# Antibody substitutions at the surface of a bacterial molecular chaperone

The antibody Fv covered a patch of β-strands and adjoining loops on a bacterial molecular chaperone. The strands presented small nonpolar side chains among polar and basic ones, while the loops carried several acidic residues and asparagines. All structures and binding outcomes were computed, and none was measured.

Target sequence: MVLRRRDPFKDLLFLQERMSRIFDEALLKYKGCSGMAGGMWYPPVDIYETAESVVLKAELPGVDRNNVSIEVNDNTLTLKGERRLEKNLSEENYHRMERLYGTFQRVFSLPYSVDKNNITANFRDGVLKIAVPKAVDSNSDSIKVKVQ

Starting Fv: VH: DVQLQESGPSLVKPSQTLSLTCSVTGDSITDYSWSWIRKFPGNRLEYMGYVDVLGDGYYNPSLKSRISITRDTSKNQYYLDLNSVTTEDTATYYCANRRGEYWGQGTLVTVSA VL: DIVLTQSPATLSVTPGNSVSLSCRASQSIDKYLHWYQQKSHESPRLLIKAASKRVSGIPSRFSGSGSGTDFTLSINSVETEDFGMYFCQQSLQKIYTFGGGTKLEIK

Co-folded model of the target and the binder:
Amino acid sequence: MVLRRRDPFKDLLFLQERMSRIFDEALLKYKGCSGMAGGMWYPPVDIYETAESVVLKAELPGVDRNNVSIEVNDNTLTLKGERRLEKNLSEENYHRMERLYGTFQRVFSLPYSVDKNNITANFRDGVLKIAVPKAVDSNSDSIKVKVQ
Amino acid sequence: DVQLQESGPSLVKPSQTLSLTCSVTGDSITDYSWSWIRKFPGNRLEYMGYVDVLGDGYYNPSLKSRISITRDTSKNQYYLDLNSVTTEDTATYYCANRRGEYWGQGTLVTVSA
Amino acid sequence: DIVLTQSPATLSVTPGNSVSLSCRASQSIDKYLHWYQQKSHESPRLLIKAASKRVSGIPSRFSGSGSGTDFTLSINSVETEDFGMYFCQQSLQKIYTFGGGTKLEIK
């Protein structure tokens, strides 16, 4: 049985709709917690599909790679981490603070079964790229992915 | 229809670098991860490593300091470089996509003085 | 390193008979086990993926079973075209390993 190429396109559109909903929910929560030093922020993420994988690109400028975690649990990818203020400055020292700081979390539903043991990632020039291979059949616990 | 073809020298001297090219036609090289596998005399297969869809290489620890796998998306090719070869590196070398769906025909490389 | 042990090393069979080839992993690999056939002077051909899923175009006389550490490739009613080498391969780790192979030959 051969799958048509249009089936992956429908699945991608479904994923995009779920991401938009998750983003809207996070934005509403963020508005309720307004503040310069303590707010949750919402990194932009692009997602595209190759024949083998779904690839995520997250813009995380100023984030230390050691403060980023990627977890996959029950067909859900969770990207979280933290962007920290300069440790020797307080909010009172800023003339303008337009960047958001603190923790961030993005959650993505993956409509395909994924190969959790072969997820790869790199972090270069403030962009995190995650390659999530399409499945080999397995039920699984959460897996942490090492960022390169 | 994806097709793979290995190319490179069939004879390499000890201590030199073995360099092989895999040319991919029928699809974009960026759609897959790509492997190098070798088969020794005596029918033992060894997975050497791969380049992922992001362009990063992952290598068998037994080869770690000697191996590099890279790709060139503009030429739709990926490469094996194996440094400091010895006669024990004599094998048939195959390129393949990581899932093993498409294979080249293989190229025998002999390492001898 | 995950070691895959295949047995027997050589299996002689008369065409028409059925055979089973064994692959044992040194640790549990769930269903991350794949079977390949390699005939003389040919490249490996993927037969079975994920322990039991036959690849499109592979004859139904090939079947795979097992999970965890013990895996079996079965060939019902072996045909003359089936003779050659058979390898198992694990994909649990990023760097794959292969079994030592089983040679299927005419009796």

The prefixes H: and L: mark the binder's heavy and light chains, and unprefixed residues belong to the target. Numbering is sequential along each chain. Each round modified the running best and was compared with it.

## CDR-H2 and the light-chain loops

In round 1, per the model, H:D56N probably impaired recognition of the target. H:Asp56 in CDR-H2 had formed a salt bridge with Arg124 and a hydrogen bond with Asn122, whereas asparagine bonded only to the Ala121 backbone. The two side chains are nearly the same shape, suggesting that the negative charge mattered. The starting design remained the running best.

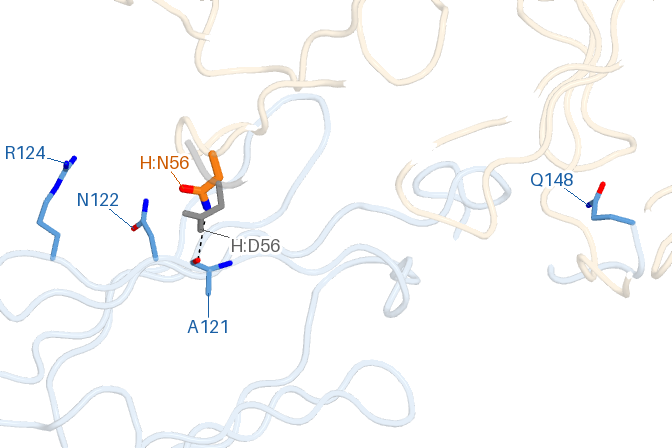
H:D56N is shown near Ala121, Asn122 and Arg124, with the old side chain gray, the new one orange and target residues blue. Here and below, any dashes link polar atoms that lie close in one sampled model; the text counts only contacts that most of the models share.

Round 2 evaluated L:K31N/L:Q93N, which helped predicted binding. In CDR-L1, L:Lys31 had made no lasting contact, but the shorter asparagine hydrogen-bonded to Asp137. Position L:93 in CDR-L3 only grazed Asn118 with either side chain, and L:Lys49 newly rested against Val136. The added bond was a plausible cause, although neither substitution was tested alone. Both were carried forward.

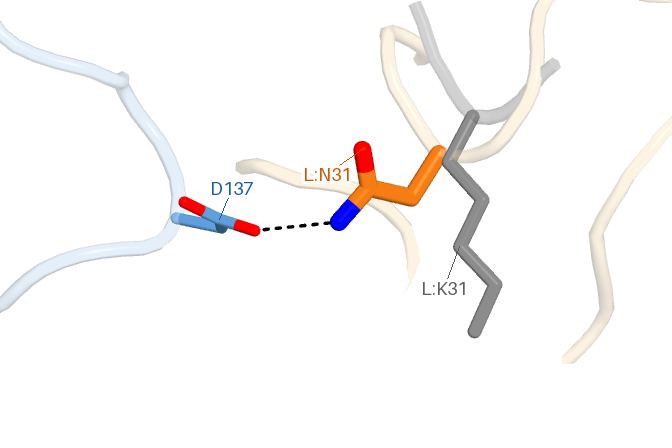
L:K31N is shown beside Asp137.

In the L:K94V variant of round 3, the binder's modelled hold on the target was much weaker. L:Lys94 in CDR-L3 had lain against Asn118, bonded to it through its own backbone, and hydrogen-bonded to the Ile119 backbone. Valine merely brushed Asn117 and Asn118. A short, branched, nonpolar residue apparently suited this polar loop poorly, and lysine was kept.

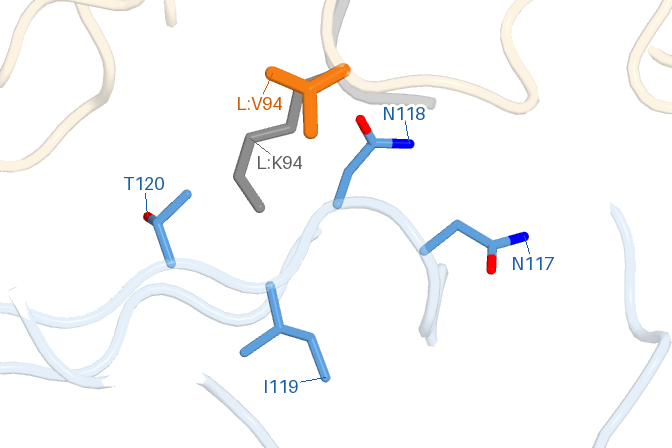
L:K94V is shown with Asn117, Asn118, Ile119 and Thr120.

## Around the Thr50–Glu52 loop

In round 4, the model indicated that H:R99S/L:K49R probably impaired recognition severely. H:Arg99 in CDR-H3 had packed against Glu52 and Lys134 and bonded to their backbones, while the framework residue L:Lys49 had touched Val136. The variant could not be placed reliably on the target, so its contacts offered no explanation and neither substitution could be singled out. Both were dropped.

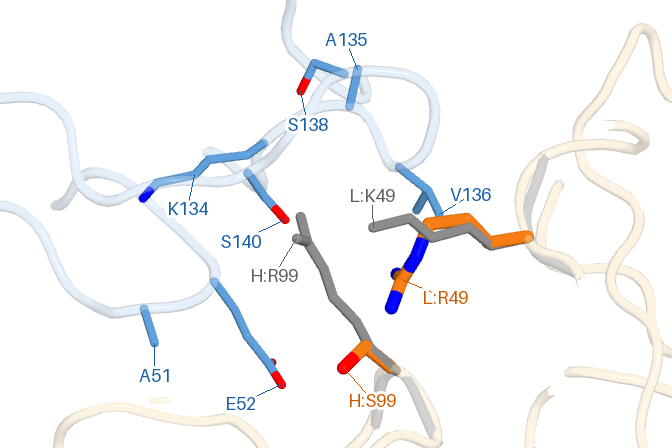
H:R99S/L:K49R is laid onto the earlier design's pose, near Glu52, Lys134 and Val136.

Round 5 tested H:D31E, which improved computed binding. H:Asp31 in CDR-H1 had made only a backbone-to-backbone hydrogen bond with Ala51. Glutamate kept it, added bonds with Thr50, Ala51 and Glu52, packed against Thr50 and formed a salt bridge with Lys144. Nearby, H:Ser33 gained a bond to Glu52 as H:Arg99 lost one. The extra methylene probably gave the same charge a more useful reach, and the variant became the running best.

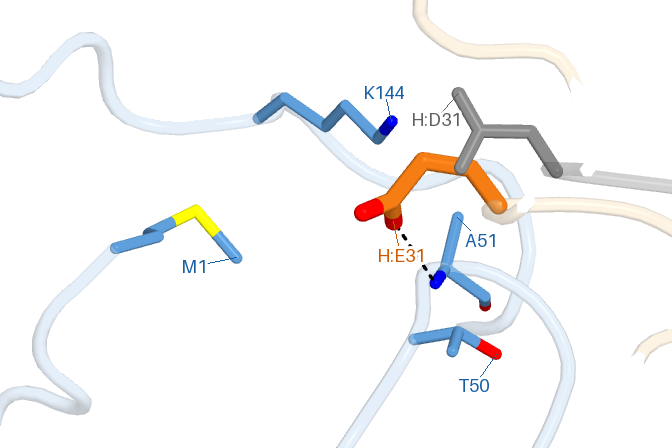
H:D31E is shown with Thr50, Ala51 and Lys144.

## The strand face and its flanking loops

With H:L54N/H:Y58T in round 6, the predicted hold was far weaker. In CDR-H2, H:Leu54 had nestled against Ala121, Lys129 and Ala131, but asparagine retained only Lys129. Threonine scarcely reached Thr120, on which the H:Tyr58 ring had rested, and H:Asp56 lost its bonds to Asn122 and Arg124. Reduced nonpolar packing at either position may have loosened the loop. The pair was discarded.

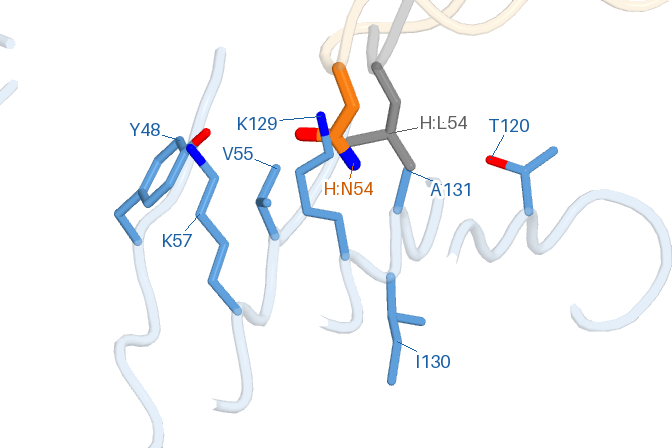
H:L54N is shown with Val55, Lys129, Ile130 and Ala131.

According to the model, H:V53L/H:L54I in round 7 probably damaged recognition greatly. H:Val53 had only skimmed the target, and leucine there packed against Thr50 and Ser53. Isoleucine at H:54 kept Ala121 and Lys129 but lost Ala131. Branching nearer the backbone may have fitted the strands poorly, or the larger neighbour may have crowded the loop. The running best stood.

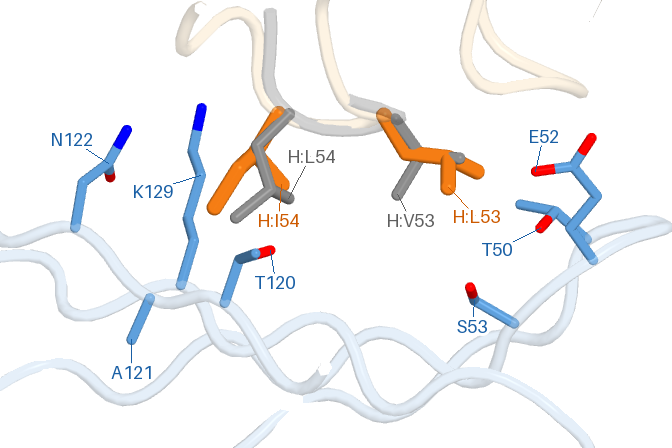
H:V53L/H:L54I is shown with Thr50, Ser53, Ala121 and Lys129.

Round 8 assessed H:Y32R/H:L54V, which hurt predicted binding badly. H:Tyr32 in CDR-H1 had rested on Ala51, and arginine added packing and a salt bridge with Glu52. Valine at H:54 kept Lys129 but exchanged Ala121 and Ala131 for Val55. The bonds from H:Ser33 to Glu52 and from H:Asp56 to Asn122 disappeared. Valine was perhaps too short to cover the alanines, though this round alone could not separate the substitutions. Neither was kept.

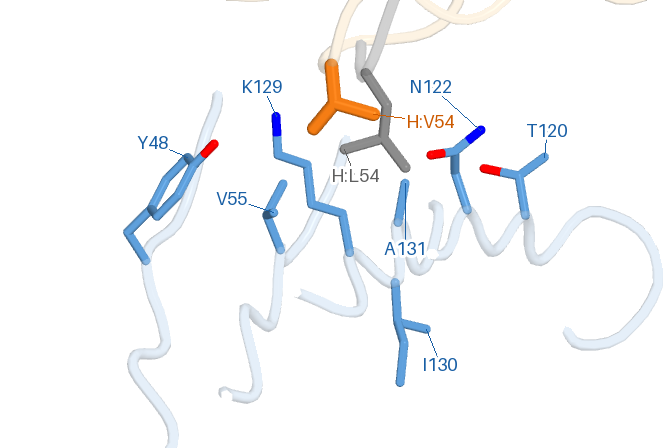
H:L54V is shown with Val55, Asn122, Lys129 and Ala131.

In the H:Y58L/H:R98Y variant of round 9, the computed hold was much weaker. Leucine lost the contact that H:Tyr58 had made with Thr120. In CDR-H3, tyrosine bonded to Asn118 as H:Arg98 had, and also packed against it. However, the binder shifted, giving up contacts with Glu52, Val136 and Asp137. Either the lost ring or the lost charge could have contributed, and both substitutions were dropped.

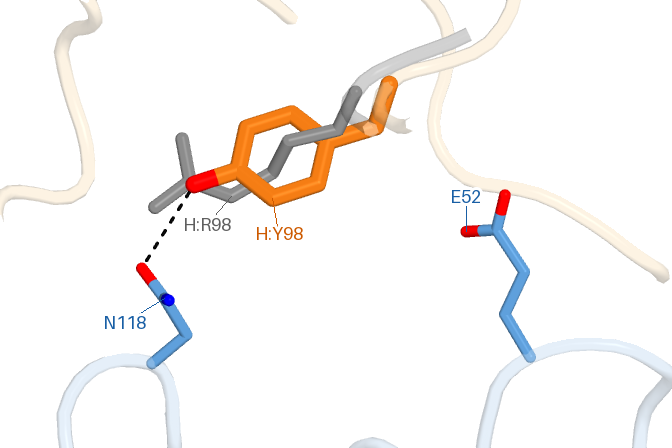
H:R98Y is shown with Glu52 and Asn118.

In round 10, H:Y58R/L:N31D probably impaired recognition, by the model's estimate. Arginine at H:58 still lay against Thr120, but aspartate at L:31 lost the hydrogen bond to Asp137, plausibly because like charges repel. Bonds from L:Lys53 to the Asp137 backbone and from the L:Lys94 backbone to Asn118 also vanished. The share of each substitution was unresolved, and the running best was unchanged.

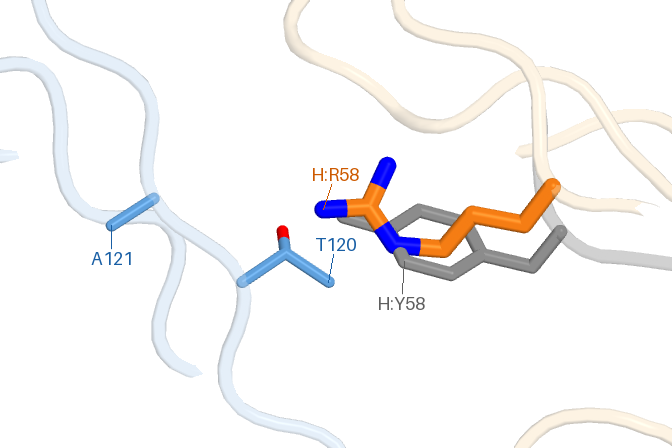
H:Y58R is shown with Thr120 and Ala121.

## The loops bearing Glu52, Asn118 and Val136

Binding was modelled in round 11 for H:R99Y/L:K94L, which hurt it severely. H:Arg99 had bonded to the Lys134 backbone, and L:Lys94 to Asn118 and Ile119. No dependable placement emerged for the variant, leaving its contacts unknown. The result agreed with round 3 in disfavoring a nonpolar residue at L:94, although the tyrosine may also have contributed. The pair was discarded.

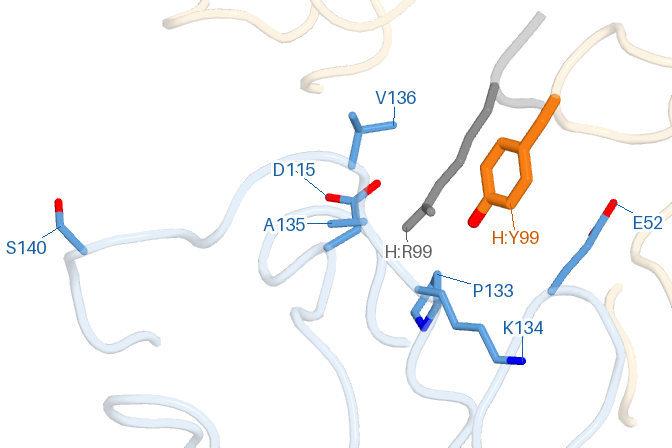
H:R99Y is shown with Glu52, Pro133, Lys134 and Val136.

With H:Y32R alone in round 12, the predicted hold was essentially unchanged. Arginine again kept the Ala51 contact and formed a salt bridge with Glu52. H:Arg99 regained a bond to Glu52, but H:Glu31 and H:Ser33 each lost one, so gains and losses seemingly cancelled. This pointed to H:L54V as the main liability in round 8. The running best retained its tyrosine.

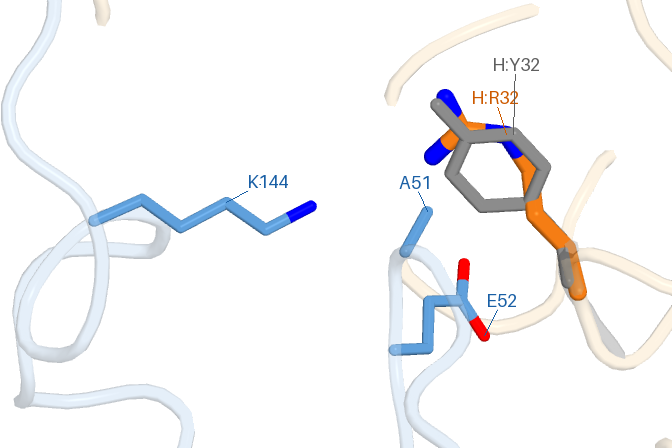
H:Y32R is shown with Ala51, Glu52 and Lys144.

In round 13, per the model, H:R99L/L:L92Y probably enhanced recognition greatly. Leucine at H:99 gave up the arginine's hold on Lys134 and found no stable partner. In CDR-L3, L:Leu92 had only grazed Asn117 and Asn118, whereas the tyrosine's backbone bonded to Asn117. H:Arg98 traded its Asn118 bond for a salt bridge with Glu52, and L:Tyr32 gained packing and a hydrogen bond with Asp115. The benefit may have come through these rearranged neighbours, with neither substitution creditable alone. Both were carried forward.

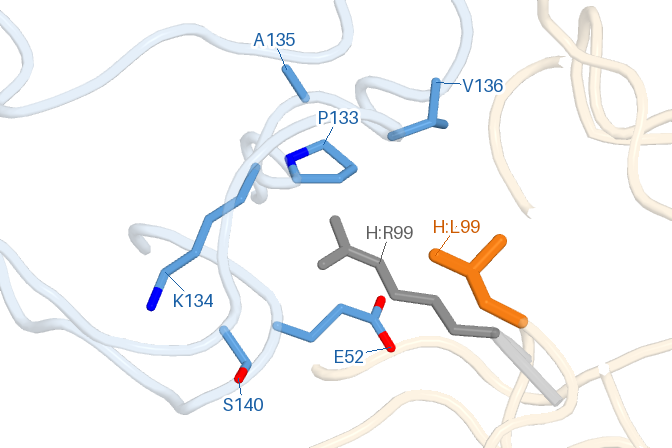
H:R99L is shown with Glu52, Pro133, Lys134 and Val136.

Round 14 evaluated L:A50I/L:Y96R, which hurt predicted binding. Isoleucine at L:50 in CDR-L2 touched Val136 and Asp137, as alanine had. Arginine at L:96 in CDR-L3 lost the tyrosine's packing and hydrogen bond with Asn118, and L:Tyr32 lost its contacts with Asp115 and Val136. The missing ring, crowding by isoleucine, or both could have been responsible. Neither substitution was kept.

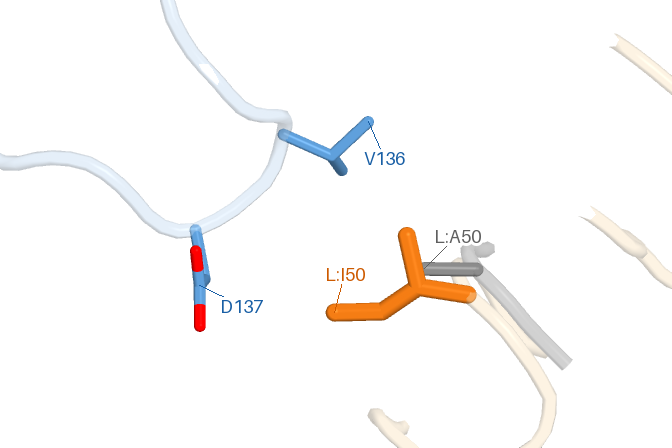
L:A50I is shown with Val136 and Asp137.

## The whole interface

The overall best was the round 13 design, carrying H:D31E/H:R99L/L:K31N/L:L92Y/L:Q93N. It was predicted to bind far better than the start, and its interface was modelled with confidence.

Final Fv: VH: DVQLQESGPSLVKPSQTLSLTCSVTGDSITEYSWSWIRKFPGNRLEYMGYVDVLGDGYYNPSLKSRISITRDTSKNQYYLDLNSVTTEDTATYYCANRLGEYWGQGTLVTVSA VL: DIVLTQSPATLSVTPGNSVSLSCRASQSIDNYLHWYQQKSHESPRLLIKAASKRVSGIPSRFSGSGSGTDFTLSINSVETEDFGMYFCQQSYNKIYTFGGGTKLEIK

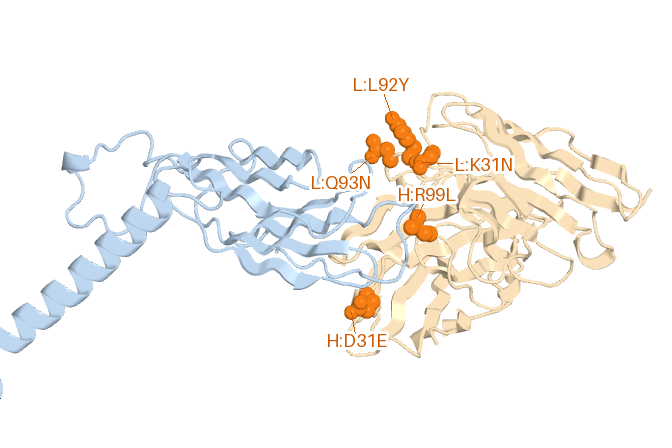
The final complex is shown with the target pale blue, the binder pale orange and side chains that differ from the start as orange spheres.

On the strands, the predictions favored leucine at H:54 over Ala121 and Ala131, an acid at H:56 facing Arg124, and tyrosine at H:58 against Thr120. At the Thr50–Glu52 loop, they favored glutamate at H:31 and arginine at H:98. The Asp115–Ile119 loop was best served by lysine at L:94 and tyrosines at L:32, L:92 and L:96, with L:Tyr92 tested only alongside H:Leu99. Asparagines at L:31 and L:93 helped as a pair, although neither held a steady contact in the final model.

The predictions argued against neutralizing H:56, placing a nonpolar residue at L:94, or making H:54 polar or β-branched. Less certainly, they disfavored an acid facing Asp137 and replacement of H:Tyr58 or L:Tyr96. An added salt bridge brought no expected gain when it displaced existing hydrogen bonds.